Notes on a minibinder for a glutathione transferase

The target is a glutathione transferase from Lecanoromycetidae; the sequence shown may be only one domain of it. The binder is an 82-residue minibinder. Structures and outcomes alike were computed, and no binding was measured.

Target sequence: MSSIVPAANYSLYAIPAFYVLNLAPHIYGVNILKKANNGTADKANPRAHFQSLKTSTPREIYDRYQRAEAAHTNGFENLPLIAAAIICGNMARLDPSTLNTVAGVFLTLRTAYIIAYIRTTTQNWSLLRSGIWMSSVGCCFYLLGKAGSVMANGGPLAL

Starting binder sequence: SQFLVNQLLMALYMLRDIVKEDIDMYKNDEEKKEEWKKNVKIHKEITDLIDYLEDLDKNGEVTNEIILEVSAEIIKIAKKYV

Predicted structure:
Amino acid sequence: MSSIVPAANYSLYAIPAFYVLNLAPHIYGVNILKKANNGTADKANPRAHFQSLKTSTPREIYDRYQRAEAAHTNGFENLPLIAAAIICGNMARLDPSTLNTVAGVFLTLRTAYIIAYIRTTTQNWSLLRSGIWMSSVGCCFYLLGKAGSVMANGGPLAL
Amino acid sequence: SQFLVNQLLMALYMLRDIVKEDIDMYKNDEEKKEEWKKNVKIHKEITDLIDYLEDLDKNGEVTNEIILEVSAEIIKIAKKYV
Repeated sequence: MSSIVPAANYSLYAIPAFYVLNLAPHIYGVNILKKANNGTADKANPRAHFQSLKTSTPREIYDRYQRAEAAHTNGFENLPLIAAAIICGNMARLDPSTLNTVAGVFLTLRTAYIIAYIRTTTQNWSLLRSGIWMSSVGCCFYLLGKAGSVMANGGPLAL
Repeated sequence: SQFLVNQLLMALYMLRDIVKEDIDMYKNDEEKKEEWKKNVKIHKEITDLIDYLEDLDKNGEVTNEIILEVSAEIIKIAKKYV
């Protein structure tokens, strides 16, 4: 690099990226359920309709649909935490390299988590999924902790 | 940071174990032979990435740039798997 300027800060883009990532398991789950039922879906009350397909769908496919919906729901439950972590990290003017790296690791952990959530069925795997989940929350707490320290010590613009 | 390296390794170990389960499931299925071969390749890619990151970690050479590089590779591998 011929520039002395610090690395560009892309961390805010992780928020919409995570939103889109969380849509993938829902779309996947609906598609596998539709394929198993001749491509039909009730648009008026989709959640109730999909639950009614339990008896007409091979059990393995329906169980996978349920795990995909759980991954989708879990993802959106965690969106406020990562959004707050990134916003607060930027408010505190944390190093762009740190912000980018933590955001990238978070998205990677969530991608792995979604795969594990959909693909694994045994209780031994649930402990590993919980470990990855805790790790992604740890990324959020790492940023919030660093941002909180900066703000407690007079903020990023203190002289 | 050591925390972020440990998180990426945890994700890699888990994904490798998931892929290993598929390899074992498909090895006796003639209709899934190509999927078995794909998963064997993916398993090797994950293992190589683990070895790469662990070697750098042991030598104290892991930087944020390397962490982002490994993160991108994990996402690429995940896309091949699904």

The site lay mostly on target helices, between Asp95 and Tyr142, with Asp95 and Thr122 in loops. Much of it was nonpolar or small: Val102, Val105, Ala112, Leu128, Ile132, Gly138 and Cys139. Polar features included Ser97, Ser135, Arg119 and the stretch from Thr122 to Trp125. The binder met it with helices 1 and 3. On helix 1, Phe3, Leu4, Leu8, Met14 and Leu15 supplied nonpolar contacts, while Gln7 hydrogen-bonded to target Ser135. On helix 3, Asn64 hydrogen-bonded to target Ser97, and Ile67, Leu68, Ser71, Ile74 and Ile75 lay along Thr101 and Thr108. Each variant below is compared with the reference, meaning the best design up to that point.

1. The first variant carried one change near the end of helix 3, tyrosine 81 to aspartate. It was computed to be neutral, so the reference stayed as it was. Tyr81 had rested against target Ile115 and Arg119. Asp81 lost Ile115 but formed a salt bridge with Arg119, as opposite charges can. That gain may have made up for the lost aromatic contact.

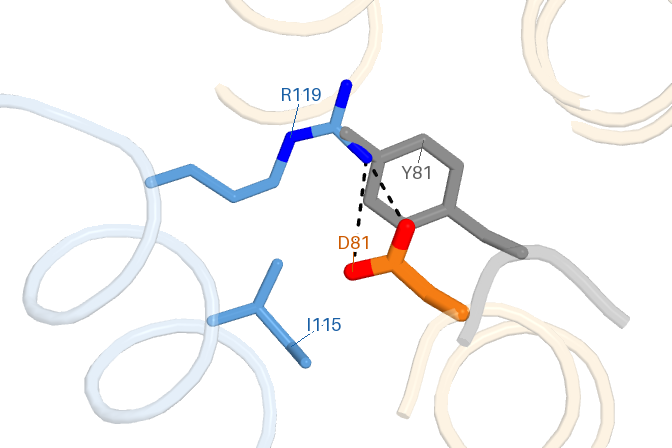
Tyrosine 81 to aspartate, with the old side chain in gray, the new one in orange and target residues Ile115 and Arg119 in blue. Each close-up shows one of several predicted models, with close polar atoms joined by dashes; a bond that most other predictions lack is treated as absent in the text.

2. On helix 1, leucine 4 was changed to methionine. This variant came out ahead in the prediction and became the reference. Leu4 had touched target Thr101, Val102 and Val105. Met4 kept the two valines, gave up Thr101 and reached Cys139 and Tyr142. A longer side chain that is still nonpolar probably suited this greasy patch.

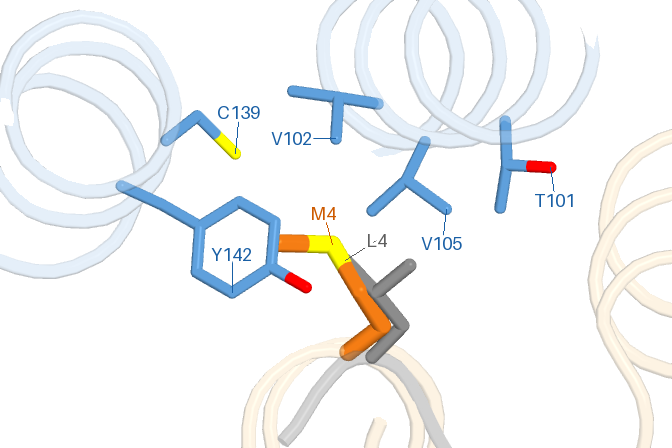
Leucine 4 to methionine, with target residues Thr101, Val102, Val105, Cys139 and Tyr142.

3. Two changes came together: isoleucine 18 to alanine on helix 1, and asparagine 64 to aspartate on helix 3. The pair was predicted to stabilize the complex, and both were carried forward. Ile18 had leaned on target Ala116 and Thr120; the smaller Ala18 sat against Asn124 and Trp125 instead. Asp64 kept the hydrogen bond to Ser97 and the contact with Thr101. The whole pose shifted, bringing Leu15 against Trp125 and Leu128, so the gain cannot be assigned to either change.

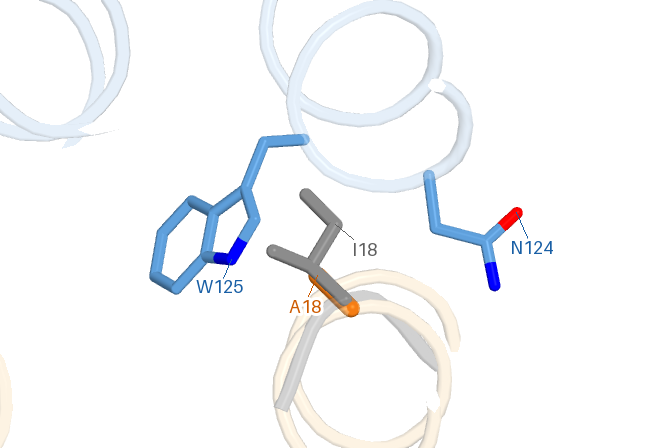
Isoleucine 18 to alanine, with the old binder laid onto the new pose and target residues Asn124 and Trp125 shown.

4. This variant replaced glutamate 21 with threonine on helix 1. It was predicted to destabilize the complex strongly, and the reference was kept. Glu21 had hydrogen-bonded to target Thr122 and to the backbone of Asn124. With Thr21 the model no longer settled on a reliable placement of the binder. Threonine is shorter and uncharged, so it probably could not replace those polar contacts.

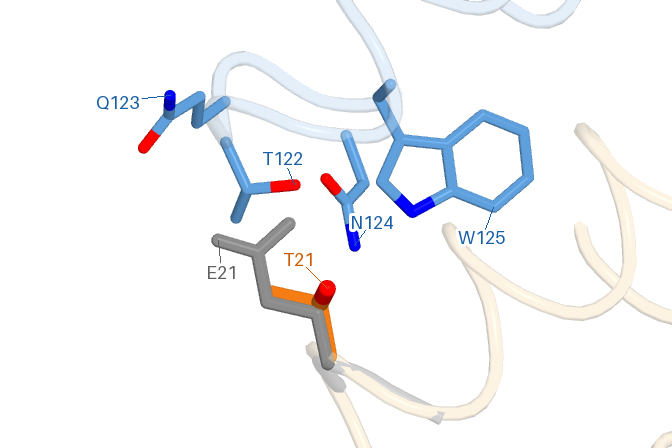
Glutamate 21 to threonine, with the variant laid onto the earlier design's pose and target residues Thr122, Gln123, Asn124 and Trp125 shown.

5. Here alanine 11 became leucine and aspartate 17 became methionine, both on helix 1. The predicted effect was close to zero, and neither change was kept. Ala11 had hardly met the target, whereas Leu11 lay against Leu109 and Ile132. Residue 17 kept its backbone hydrogen bond to Asn124, and Met17 added side-chain contact there. Elsewhere, Leu15 lost Leu128 and Leu68 lost Gly104, so gains and losses may have cancelled.

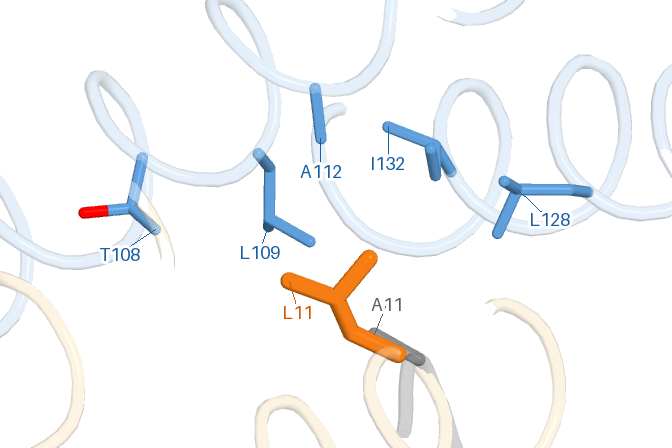
Alanine 11 to leucine, with target residues Thr108, Leu109, Ala112, Leu128 and Ile132.

6. Alanine 18 was changed to serine on helix 1, and leucine 68 to asparagine on helix 3. The pair ranked much lower in the prediction and was dropped. Ser18 kept target Trp125 but lost Asn124, while Asn68 held only a trace of Leu68's contact with Thr101 and none with Gly104. Leu15 also came away from Trp125 and Leu128. Both changes put a polar group where a nonpolar one had been, which may explain the drop, though their shares cannot be separated.

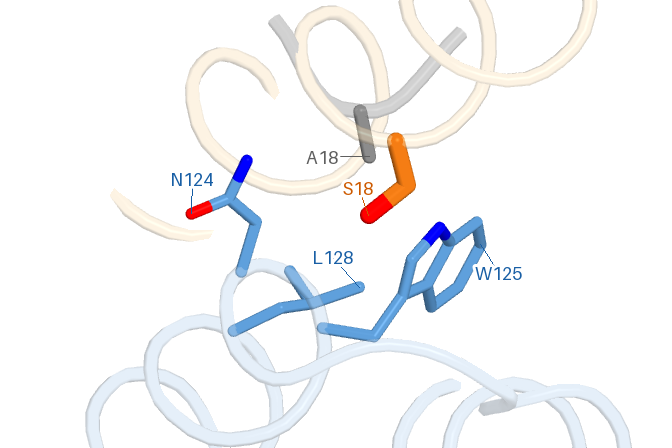
Alanine 18 to serine, with target residues Asn124, Trp125 and Leu128.

7. In this variant leucine 8 became alanine and aspartate 22 became glutamate, both on helix 1. It was computed to be highly unfavorable, and the reference did not change. Leu8 had rested against target Val105, and Asp22 had hydrogen-bonded to Trp125. No dependable pose remained from which to read new contacts. One change removed nonpolar bulk and the other lengthened an acid; either or both could be responsible.

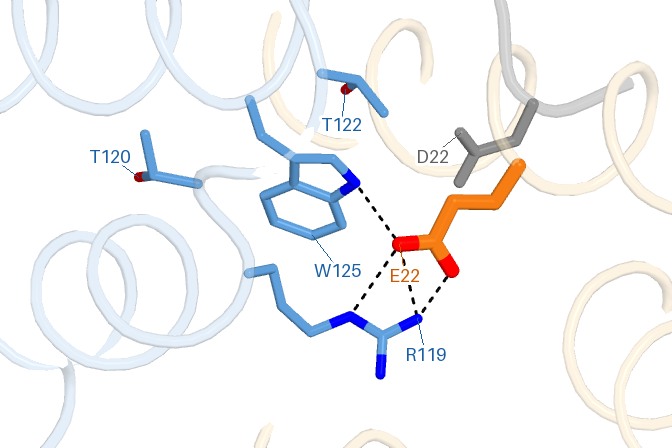
Aspartate 22 to glutamate, with target residues Arg119, Thr120, Thr122 and Trp125.

8. Glutamate 21 was changed to aspartate, along with valine 82 to isoleucine at the binder's last residue. The variant fell far behind in the prediction, and neither change was carried forward. Glu21 had bonded to Thr122 and the backbone of Asn124, and Val82 had touched Ile115; the model again gave no trustworthy placement. Aspartate keeps the negative charge but is shorter, so length may matter at position 21. The second change leaves that open.

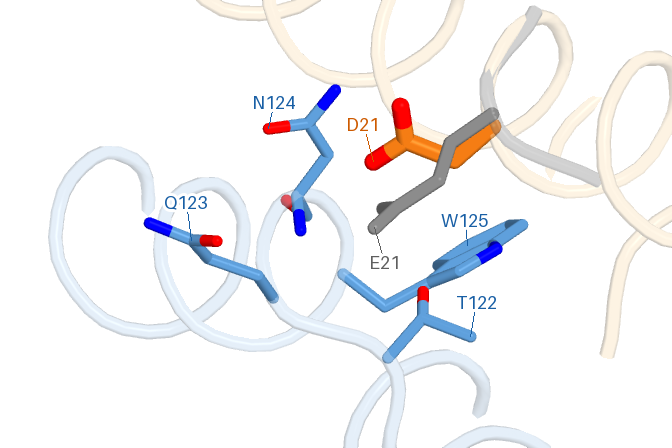
Glutamate 21 to aspartate, with the variant laid onto the earlier design's pose and target residues Thr122, Gln123, Asn124 and Trp125 shown.

9. Methionine 4 returned to leucine while glutamine 7 became phenylalanine, both on helix 1. The predicted effect was strongly negative, and the reference kept Met4 and Gln7. Gln7 had hydrogen-bonded to target Ser135, which a phenylalanine side chain cannot do. That loss is a plausible cause, but the binder's pose was no longer reliable and the two changes were not tested apart here.

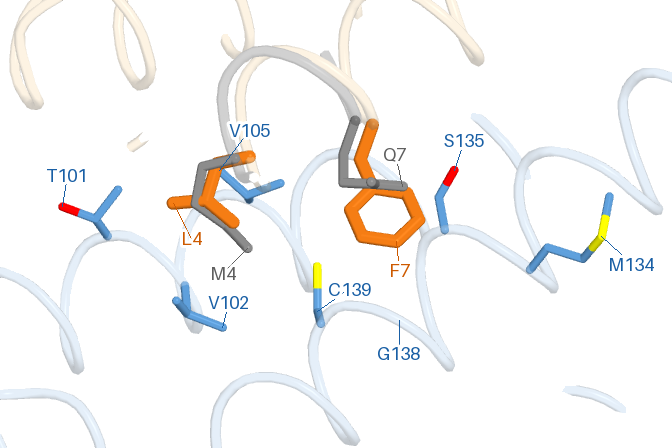
Methionine 4 to leucine and glutamine 7 to phenylalanine, with target residues Thr101, Val102, Val105, Met134, Ser135, Gly138 and Cys139.

10. Methionine 4 again became leucine, this time with alanine 78 to leucine on helix 3. The pair was computed to be highly favorable, and both changes entered the reference. Leu4 regained target Thr101 and kept Val102 and Val105, but lost Cys139 and Tyr142. Ala78 had only grazed Ile115, whereas Leu78 lay against Thr111, Ala112 and Ile115. The added nonpolar contact at 78 is a likely contributor, not a proven one. Asp64 now also sat near the like-charged Asp95.

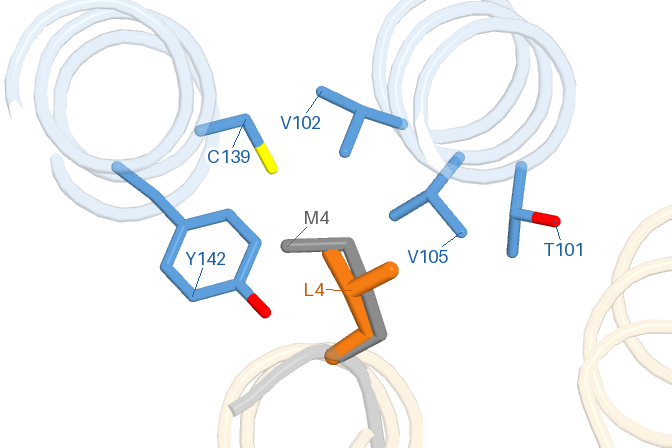
Methionine 4 to leucine, with target residues Thr101, Val102, Val105, Cys139 and Tyr142.

11. Leucine 15 was changed to glutamine on helix 1, and isoleucine 75 to threonine on helix 3. This variant ranked far lower in the prediction, leaving the reference in place. Gln15 kept target Leu128 but lost Trp125. Thr75 held little of Ile75's contact with Thr108 and Thr111. Both changes swapped a nonpolar side chain for a more polar one, a probable cost, though the split between them is unknown.

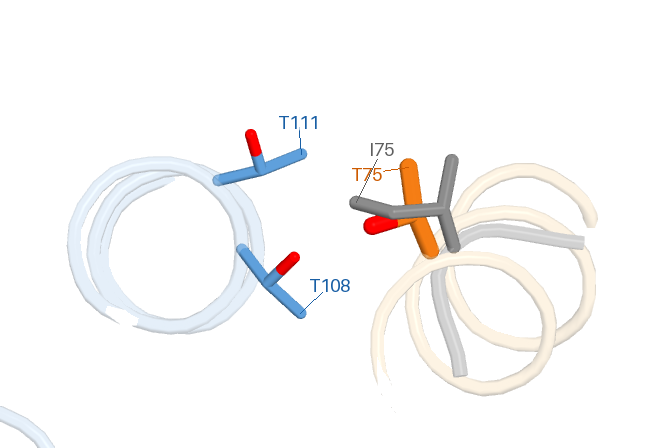
Isoleucine 75 to threonine, with target residues Thr108 and Thr111.

12. Two acids on helix 2 were changed: aspartate 55 to glutamate and aspartate 57 to asparagine. The variant was predicted to be level with the reference, which was retained. Neither position had a steady target contact before or after. With both side chains away from the interface, a small effect is unsurprising.

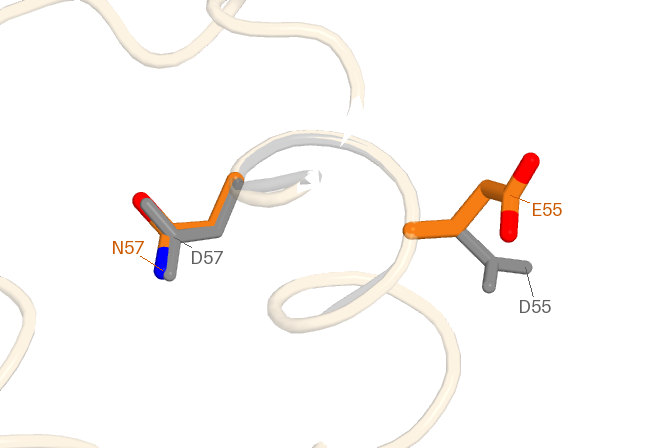
Aspartate 55 to glutamate and aspartate 57 to asparagine, with no target residue close enough to be drawn.

13. Phenylalanine 3 became tyrosine on helix 1, and tyrosine 81 became leucine on helix 3. Together they made no clear difference in the prediction, and neither was adopted. Tyr3 kept the contacts with target Gly138, Cys139 and Tyr142 and added a hydrogen bond to the backbone of Gly138. Leu81 lost the side-chain contacts with Ile115, Arg119 and Trp125, though its backbone hydrogen-bonded to Arg119. The gain at one end may have offset the loss at the other.

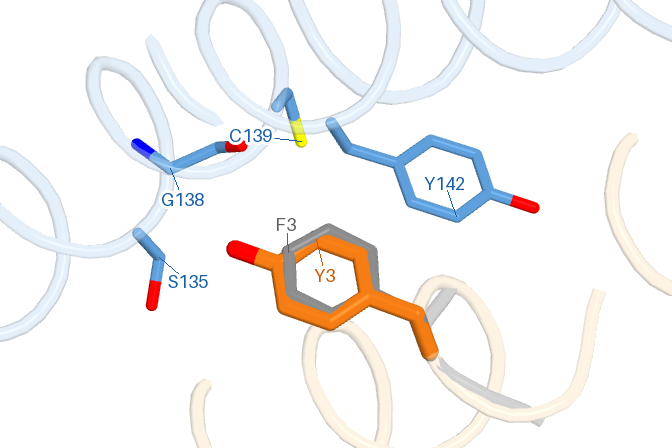
Phenylalanine 3 to tyrosine, with target residues Ser135, Gly138, Cys139 and Tyr142.

14. Aspartate 22 was changed to leucine and leucine 78 to glutamine. The pair was predicted to destabilize the complex severely, so the reference stood. Asp22 had hydrogen-bonded to target Trp125, and Leu78 had covered Thr111, Ala112 and Ile115. The changes exchanged polar for nonpolar at 22 and the reverse at 78, a likely mismatch at both. No dependable pose was left to show which mattered more.

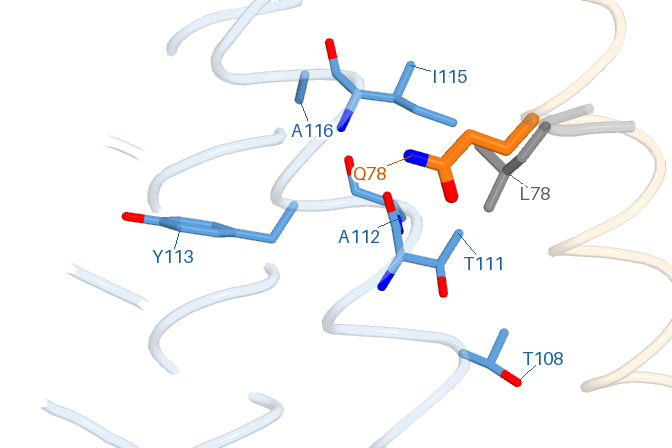
Leucine 78 to glutamine, with the variant laid onto the earlier design's pose and target residues Thr108, Thr111, Ala112, Tyr113, Ile115 and Ala116 shown.

15. A single change turned leucine 4 into serine. The variant came out behind in the prediction, by a plain margin, and was set aside. Ser4 kept only faint contact with target Thr101, Val102 and Val105. Serine is small and polar, so it probably left this nonpolar patch poorly covered. Asp22 and Tyr81 also lost contacts, with Trp125 and Ile115 respectively.

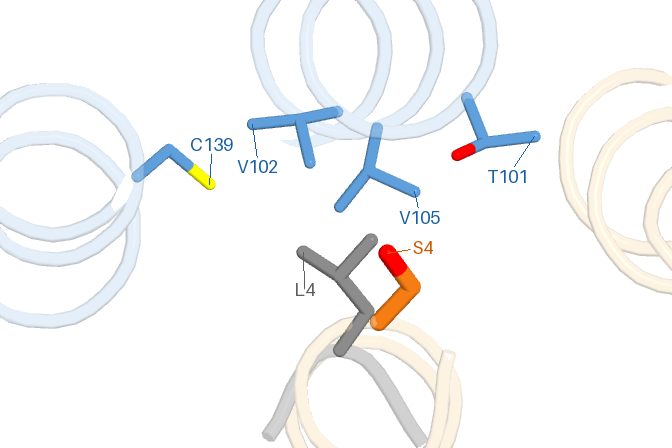
Leucine 4 to serine, with target residues Thr101, Val102, Val105 and Cys139.

16. Glutamate 21 became tyrosine and valine 82 became methionine. The variant was computed to be very unfavorable, and the reference was unchanged. Tyr21 still touched target Thr122 and Asn124 but made neither of Glu21's hydrogen bonds. Met82 rested more firmly on Ile115, which did not rescue the result. Contact without the acid's hydrogen bonds was probably not enough at position 21.

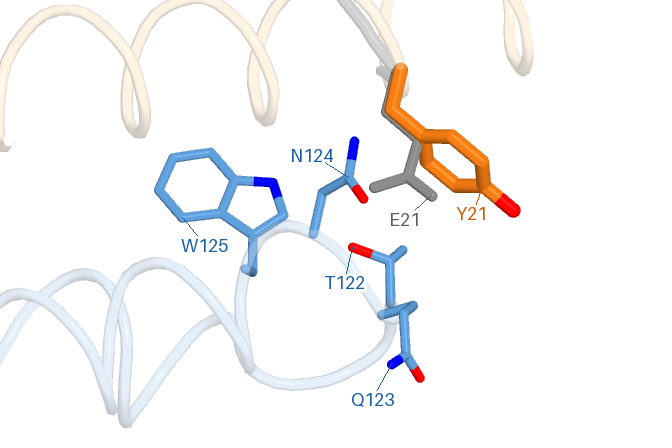
Glutamate 21 to tyrosine, with target residues Thr122, Gln123, Asn124 and Trp125.

The best design overall was variant 10. It differed from the start at three positions, with Ala18, Asp64 and Leu78, and had leucine at position 4, as the start did. It was predicted to bind far better than the start, with a confidently modelled interface.

Final binder sequence: SQFLVNQLLMALYMLRDAVKEDIDMYKNDEEKKEEWKKNVKIHKEITDLIDYLEDLDKNGEVTDEIILEVSAEIIKILKKYV

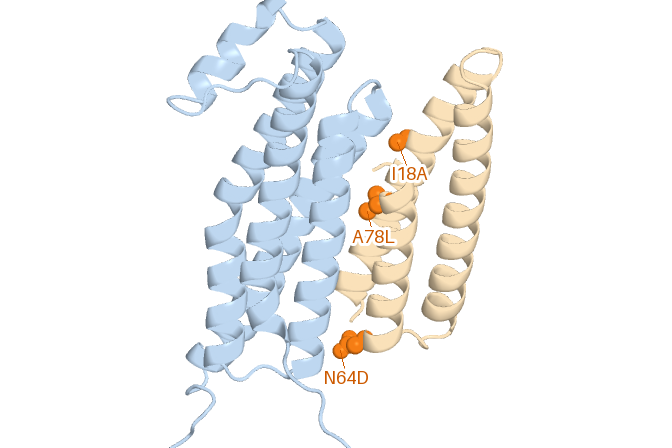
The whole final complex, with the target in pale blue, the binder in pale orange and the side chains that differ from the start as orange spheres.

What this target wants from a binder, as far as the predictions go, is a nonpolar face with a few well-placed polar groups. Position 4 favored leucine or methionine against Thr101, Val102 and Val105, and serine alone was costly. Position 78 favored leucine over alanine or glutamine, and positions 8, 15, 68 and 75 appeared to favor their nonpolar side chains, though all of these were changed only in pairs. At position 18, small alanine was part of a favorable pair and serine part of a poor one.

The clearest polar need was glutamate 21, facing Thr122 and Asn124. Threonine failed there alone in the prediction, and aspartate and tyrosine failed in pairs. Aspartate 22, near Trp125, and glutamine 7, near Ser135, also looked worth keeping, with the same doubt about paired changes. Aspartate 64 kept the bond to Ser97 but sat near Asp95, and its own effect was never isolated.

Positions 3 and 81 looked more tolerant, and 55 and 57 lay away from the target. The predictions favor keeping the acid at 21 and avoiding polar replacements along the nonpolar face.